A tyrosine near the tail of the target lies in a loop beside a lysine-rich helix, and together they form much of the site explored here. The target is the UPF0102 protein A2218_11480, from unclassified Elusimicrobiota, possibly just one domain of it. The binder is a 70-residue minibinder.

Target: MSSSDLGRLAEDKAAEYLKTLGYKILDLRWGCPLGELDIVASEGGTMVFVEVRSRSSSSYGFPSETVTKKKQAKVIKAALSYLKAKNLKPEELRFDVIGFTGGAGEPEHIINAFEAGGYTF

Starting binder: QIDSFTVTFRGKTIKLSKSNKLKEIIVPKEGSTKLESWLVLADFDDDTDTATVYFIGNDGTVLKEIVKLQ

Computed backbone of the complex, before any changes:
């Protein structure tokens, strides 16, 4: 199984997990020239952009689910492009991270893992 | 040290800064009296004293300009 297949599997598992929590999944693996969005979802009227991370069970429990400032900027720009392309103006948006370790068990879900970093109206 | 700049897009001057990296503007559509909106985003690069400006249109069109910060 290729690394891209493993990433797709993790994204699909994260989407199913969010559905069990009552989220509505709007898009998966959405891309634009500014970046990619793993999962676009909504929860109670809030637009939620979810970055999915996975690590092998051989990891020493590093906080690998922490998203770098550079990656945060790409996700934020892609999210804004998504809203423009879909002509959406949600009152609230949120950026979450879902991490898997070893593929087993419940994922770690970090709600509001980072903020828009100066990309606000 | 340089944390703001201006760009011009279809006759409109837009100020962007490290604390305000996003603007929505309304400009005339080329060759038309109709108006359209665009998002304007700035990505600052302190290593090169530049900013990359992205213009995002209604159809998802992305235009790019690199600005040298003085």
């Amino acid at each position: 199984m290729s690394s891209s297949d493993l990433g797709r599997l993790a994204e699909d598992k994260a989407a199913e997990y969010l559905k069990t929590l009552g989220y509505k999944i709007l898009d998966l693996r959405w891309g634009c020239p500014l970046g990619e969005l793993d999962i676009v979802a909504s929860e109670g009227g809030t637009m939620v952009f979810v970055e999915v991370r996975s690590r092998s069970s051989s990891s020493y429990g590093f906080p690998s689910e922490t998203v770098t400032k550079k990656k945060q900027a790409k996700v934020i720009k892609a999210a804004l492009s998504y809203l423009k392309a879909k002509n959406l103006k949600p009152e609230e948006l949120r950026f979450d991270v879902i991490g898997f370790t070893g593929g087993a068990g419940e994922p770690e879900h970090i709600i509001n893992a980072f903020e828009a970093g100066g990309y606000t109206f | 040290q340089i944390d703001s700049f201006t760009v011009t897009f279809r006759g409109k001057t837009i100020k962007l800064s490290k604390s305000n990296k996003l603007k929505e503007i309304i400009v005339p559509k080329e060759g038309s009296t109709k108006l359209e909106s665009w998002l304007v985003l700035a990505d600052f690069d302190d290593d090169t004293d530049t900013a990359t400006v992205y213009f995002i249109g209604n159809d998802g069109t992305v235009l790019k300009e690199i600005v040298k910060l003085q």

Every structure and outcome below is a model's prediction, and none has been checked by experiment. Each round mutates the binder and compares it with the reference, the best design so far.

Round 1. What happens with K21->W and S37->D? Binder K21, in a loop, hydrogen-bonds to the target backbone at G117 and G118 and rests against Y119. Strand residue S37 hydrogen-bonds to target K84.

Result: Computed binding goes down sharply, and the model cannot place the binder reliably. Tryptophan may be too bulky, or aspartate may disturb the serine's bonding.

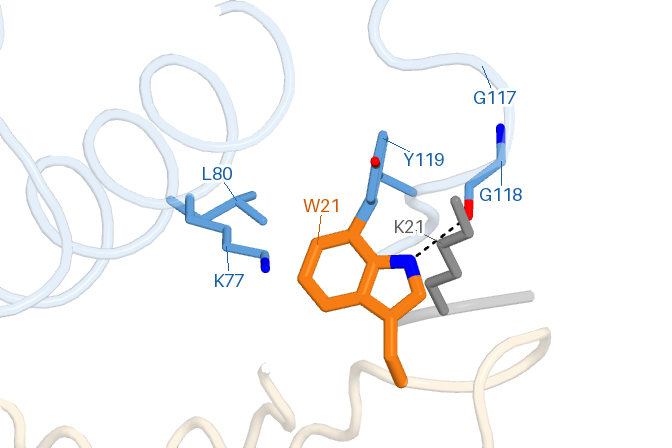
K21->W near target G117, G118 and Y119, with the old side chain gray, the new one orange and target residues blue. Dashes in these pictures mark polar contacts in a single prediction; the text goes by what most predictions agree on, which may be fewer bonds.

Round 2. How do L22->A and L39->Q fare? Both leucines sit on strands and touch target L80 and F121. L22 also meets target Y119 and T120, and L39 meets K84.

Result: The variant comes out far behind in the prediction, with no dependable docking. Shrinking one leucine while making the other polar probably weakens a shared hydrophobic patch.

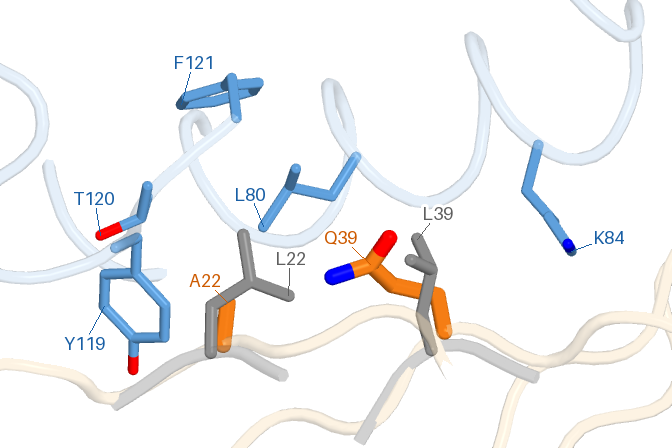
L22->A and L39->Q beside target L80, K84, Y119 and F121.

Round 3. What about K21->I with A42->I? K21 grips the target's G117–Y119 loop, while strand residue A42 hydrogen-bonds through its backbone to target Y119.

Result: The pair is expected to hurt. I21 still touches target G118 and Y119, but the hydrogen bonds at both positions vanish. Binder E24 gains a salt bridge to target K84, which apparently does not compensate.

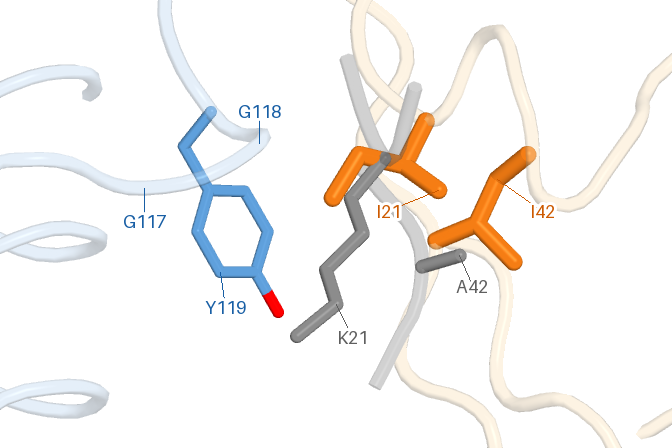
K21->I and A42->I with target G117, G118 and Y119.

Round 4. What follows from K21->L and V62->I? K21 lies along that same target loop, and strand residue V62 contacts target P33.

Result: Computed binding goes up, and this becomes the reference. Unlike isoleucine, L21 keeps the backbone bond to target G118, along with the G118 and Y119 packing. I62 touches target P33 and L34. Either mutation could be improving the nonpolar fit.

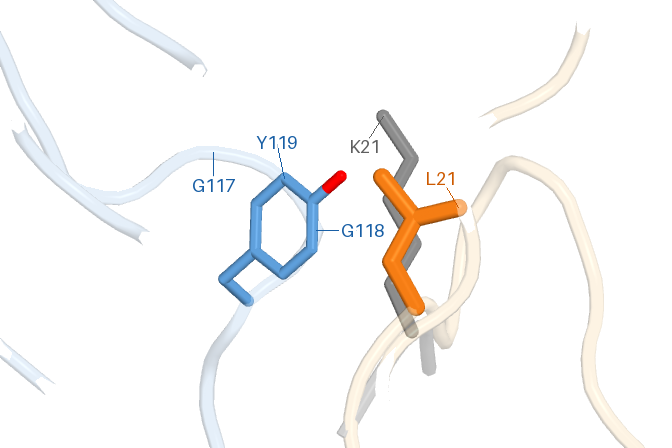
K21->L against target G117, G118 and Y119.

Round 5. How does the design respond to A42->P and I62->M? A42 supplies a backbone bond to target Y119, and I62 covers target P33 and L34.

Result: By the model, it is far less likely to bind. P42 loses that bond, and M62 trades target L34 for C32. Binder L21 and L22 also lose contacts. Proline suits strands poorly and may distort this one, though methionine could contribute.

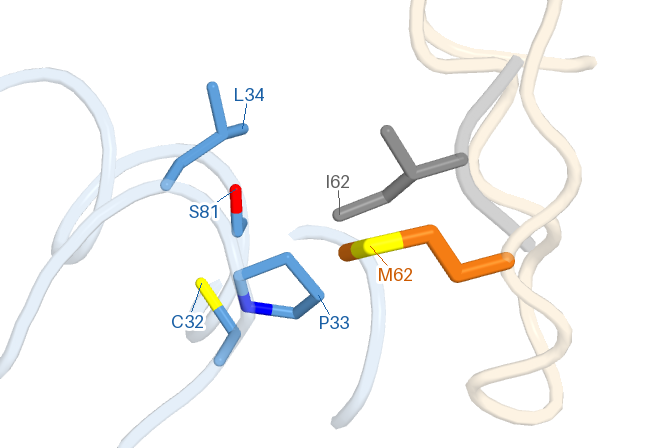
I62->M near target C32, P33 and L34.

Round 6. What do L41->W and G60->M do? Strand residue L41 nestles against target K77, L80 and Y119, while G60 only grazes target A85.

Result: Predicted binding goes down. The binder shifts, with W41 reaching target A73, I76 and A116, and M60 meeting W30, C32 and P33. Both W41 and binder L21 lose target Y119, suggesting that added bulk pulls the binder out of its seat.

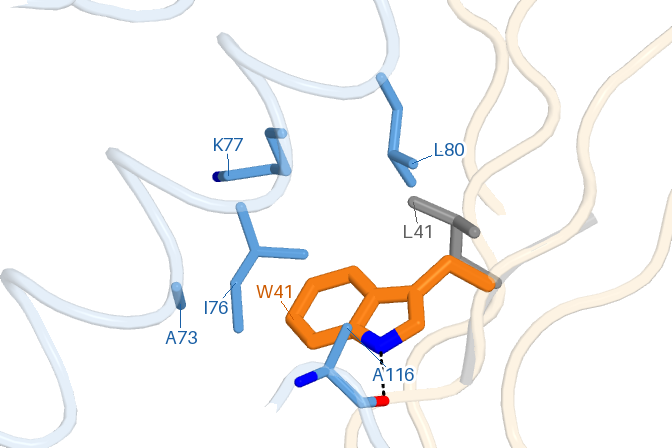
L41->W with target A73, I76, K77, L80 and A116, the old binder laid onto the new pose.

Round 7. Where do S37->Q and I56->M lead? S37 hydrogen-bonds to target K84, and strand residue I56 lies against target L34, S81 and K84.

Result: They are expected to hurt badly, and no trustworthy complex emerges. Longer, more flexible side chains may fit poorly around target K84.

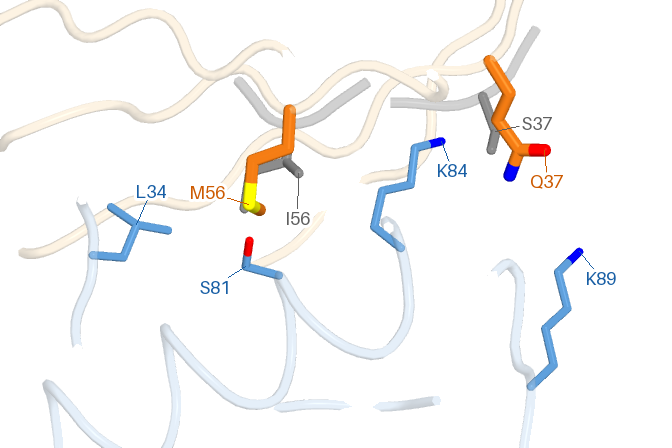
I56->M and S37->Q around target L34, S81 and K84.

Round 8. What is the effect of L41->E and N58->E? L41 touches target K77, L80 and Y119, and loop residue N58 hydrogen-bonds to target K84.

Result: Computed binding drops steeply, leaving the binder's placement uncertain. Despite the nearby lysines, glutamate at 41 would put a charge against target L80 and Y119, a plausible cost.

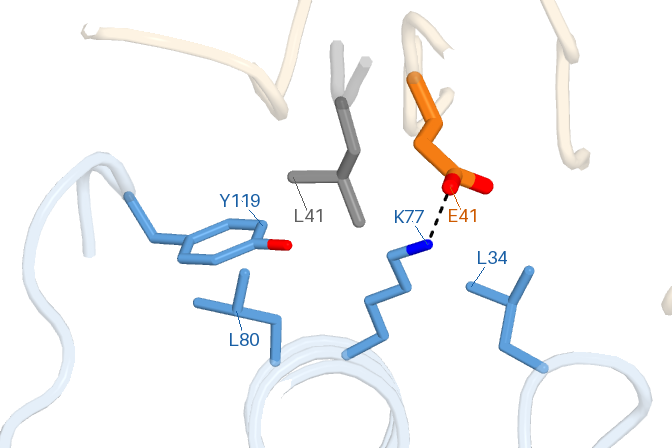
L41->E among target L34, K77, L80 and Y119.

Round 9. And L22->V with N58->Q? L22 spans target L80 and Y119 through F121, while N58 bonds to target K84.

Result: This variant comes out behind in the prediction. V22 no longer reaches target L80. Q58 still touches target K84 but bonds to N87 instead, perhaps because it is too long. The two effects cannot be separated here.

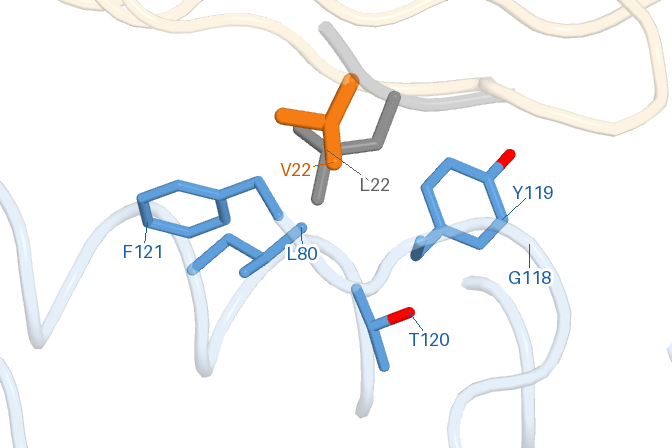
L22->V beside target L80, Y119, T120 and F121.

Round 10. How do I56->F and G57->S turn out? I56 contacts target L34, S81 and K84, and its strand neighbor G57 just brushes K84.

Result: The model finds binding much less likely and settles on no convincing arrangement. An aromatic ring may crowd the target helix, although the serine's part is unknown.

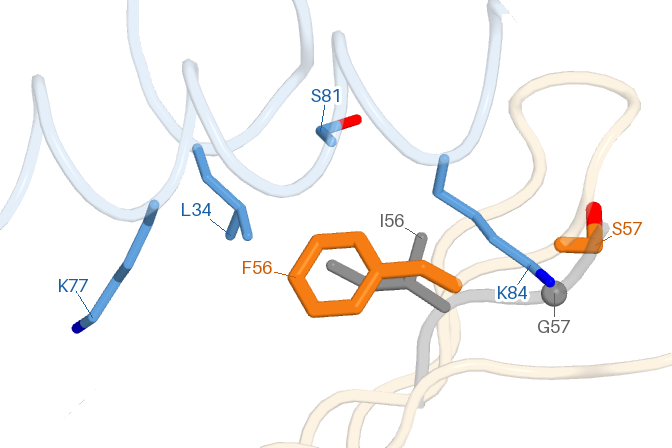
I56->F and G57->S near target L34, K77, S81 and K84.

Round 11. What comes of L21->M and L41->E? L21 bonds to target G118 and touches Y119, while L41 meets target K77, L80 and Y119.

Result: The design falls far behind in the prediction, without a reliable docking. Both rounds containing E41 end this way, which strengthens the suspicion that a charge is unwelcome there.

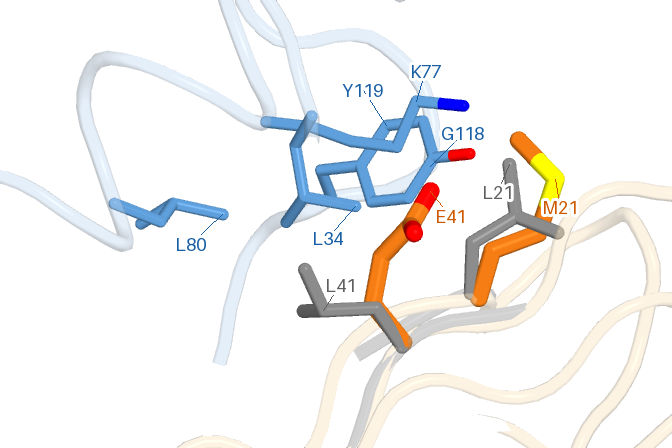
L41->E and L21->M with target K77, L80, G118 and Y119, laid onto the earlier design's pose.

Round 12. What happens with L22->A and W38->L? L22 contacts target L80, Y119, T120 and F121. Strand residue W38 makes only glancing contact with target K84.

Result: The variant comes out ahead in the prediction and becomes the reference. A22 keeps just target Y119 and F121, and L38 remains marginal. Binder E24 gains a salt bridge to target K84, while I56 loses target L34 and S81. These contacts do not clearly explain the gain, but alanine's acceptance here points to L39->Q as the likelier problem in round 2.

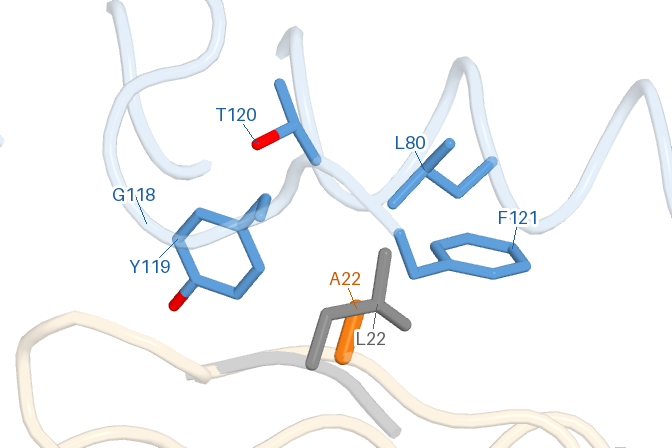
L22->A next to target L80, Y119, T120 and F121.

Round 13. What about S19->E and G57->D? Loop residue S19 skims target G118, and G57 skims target K84.

Result: Computed binding holds about level, so the reference stays. Both acids remain at the fringe, and neither forms a salt bridge.

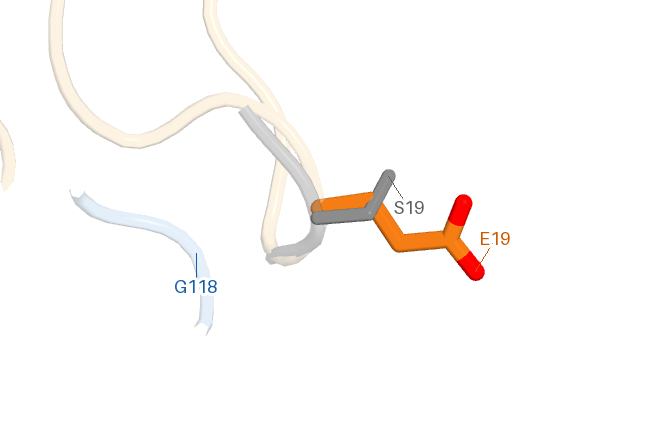
S19->E near target G118.

Round 14. How do A22->L and I62->V, both starting residues, fare? A22 touches target Y119 and F121, and I62 touches target P33.

Result: By the model, this version is less likely to bind. Yet L22 regains target L80 and T120, and V62 touches target P33 and L34. The contacts offer no explanation, and more of them need not mean a better design.

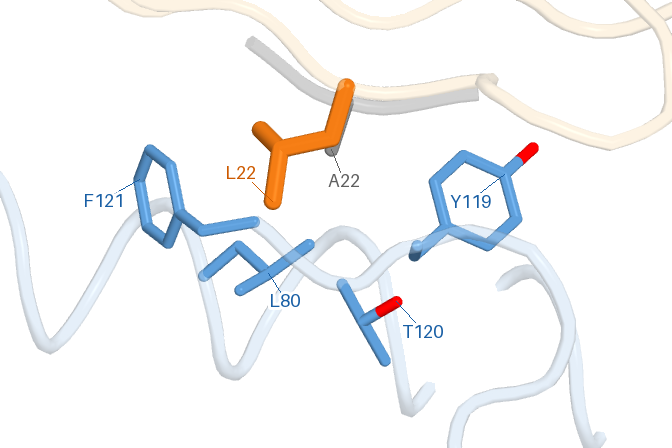
A22->L with target L80, Y119, T120 and F121.

Round 15. What do L38->F and A42->V bring? L38 lies at the edge of target K84, and A42 bonds through its backbone to target Y119.

Result: Predicted binding goes down. V42 keeps the bond and F38 stays peripheral, so the interface shows no clear cause. The larger side chains may sit less comfortably within the binder itself.

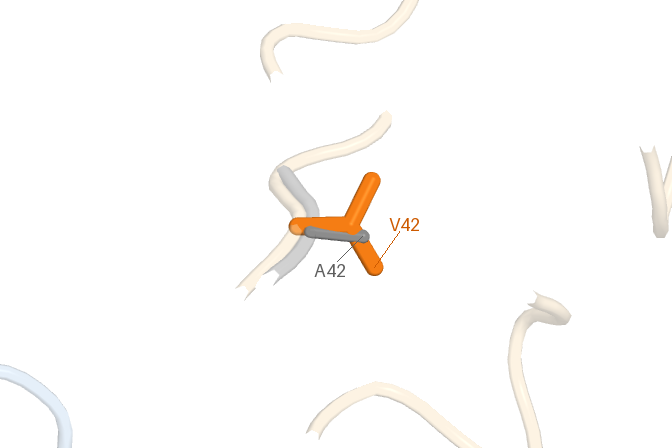
A42->V, with no target residue close enough to be drawn.

Round 16. What follows from E30->P and G57->D? Loop residue E30 has no lasting contact with the target, and G57 grazes target K84.

Result: The pair is expected to help and becomes the reference. Contacts at both positions are unchanged. Since D57 was part of a neutral pair in round 13, proline stiffening the binder's loop is a possible, unproven explanation.

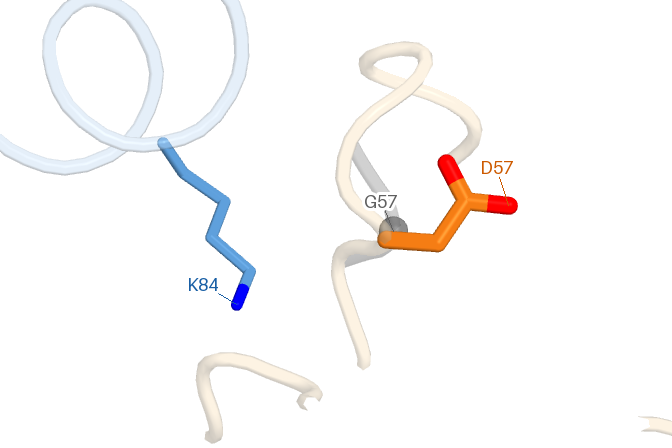
G57->D beside target K84.

That design is the best overall. It carries K21->L, L22->A, E30->P, W38->L, G57->D and V62->I, and it comes out far ahead of the start in the prediction, with a confidently modelled interface.

Final binder: QIDSFTVTFRGKTIKLSKSNLAKEIIVPKPGSTKLESLLVLADFDDDTDTATVYFIDNDGTILKEIVKLQ

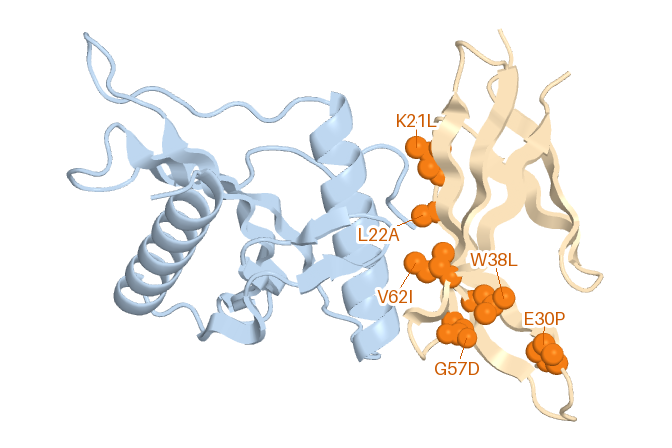
The final complex, with the target pale blue, the binder pale orange and side chains that differ from the start as orange spheres.

For this target, the predictions favor moderately sized nonpolar side chains across K77, L80, Y119 and F121, supplied by binder L39, L41, L21 and a small A22. They favor keeping the backbone bonds from binder L21 to target G118 and from A42 to Y119. Target K84 is best met by short polar partners, binder S37 and N58, with I56 alongside and a salt bridge from E24. Binder D43 pairs with target K77, while Y54 and I62 cover the target's P33–L34 loop.

Because the mutations come in pairs, the cautions are inferences. The predictions argue against polar or charged residues at binder 39 and 41, tryptophan at 21 or 41, proline or branched side chains at 42, and replacing S37, I56 or N58 with anything larger.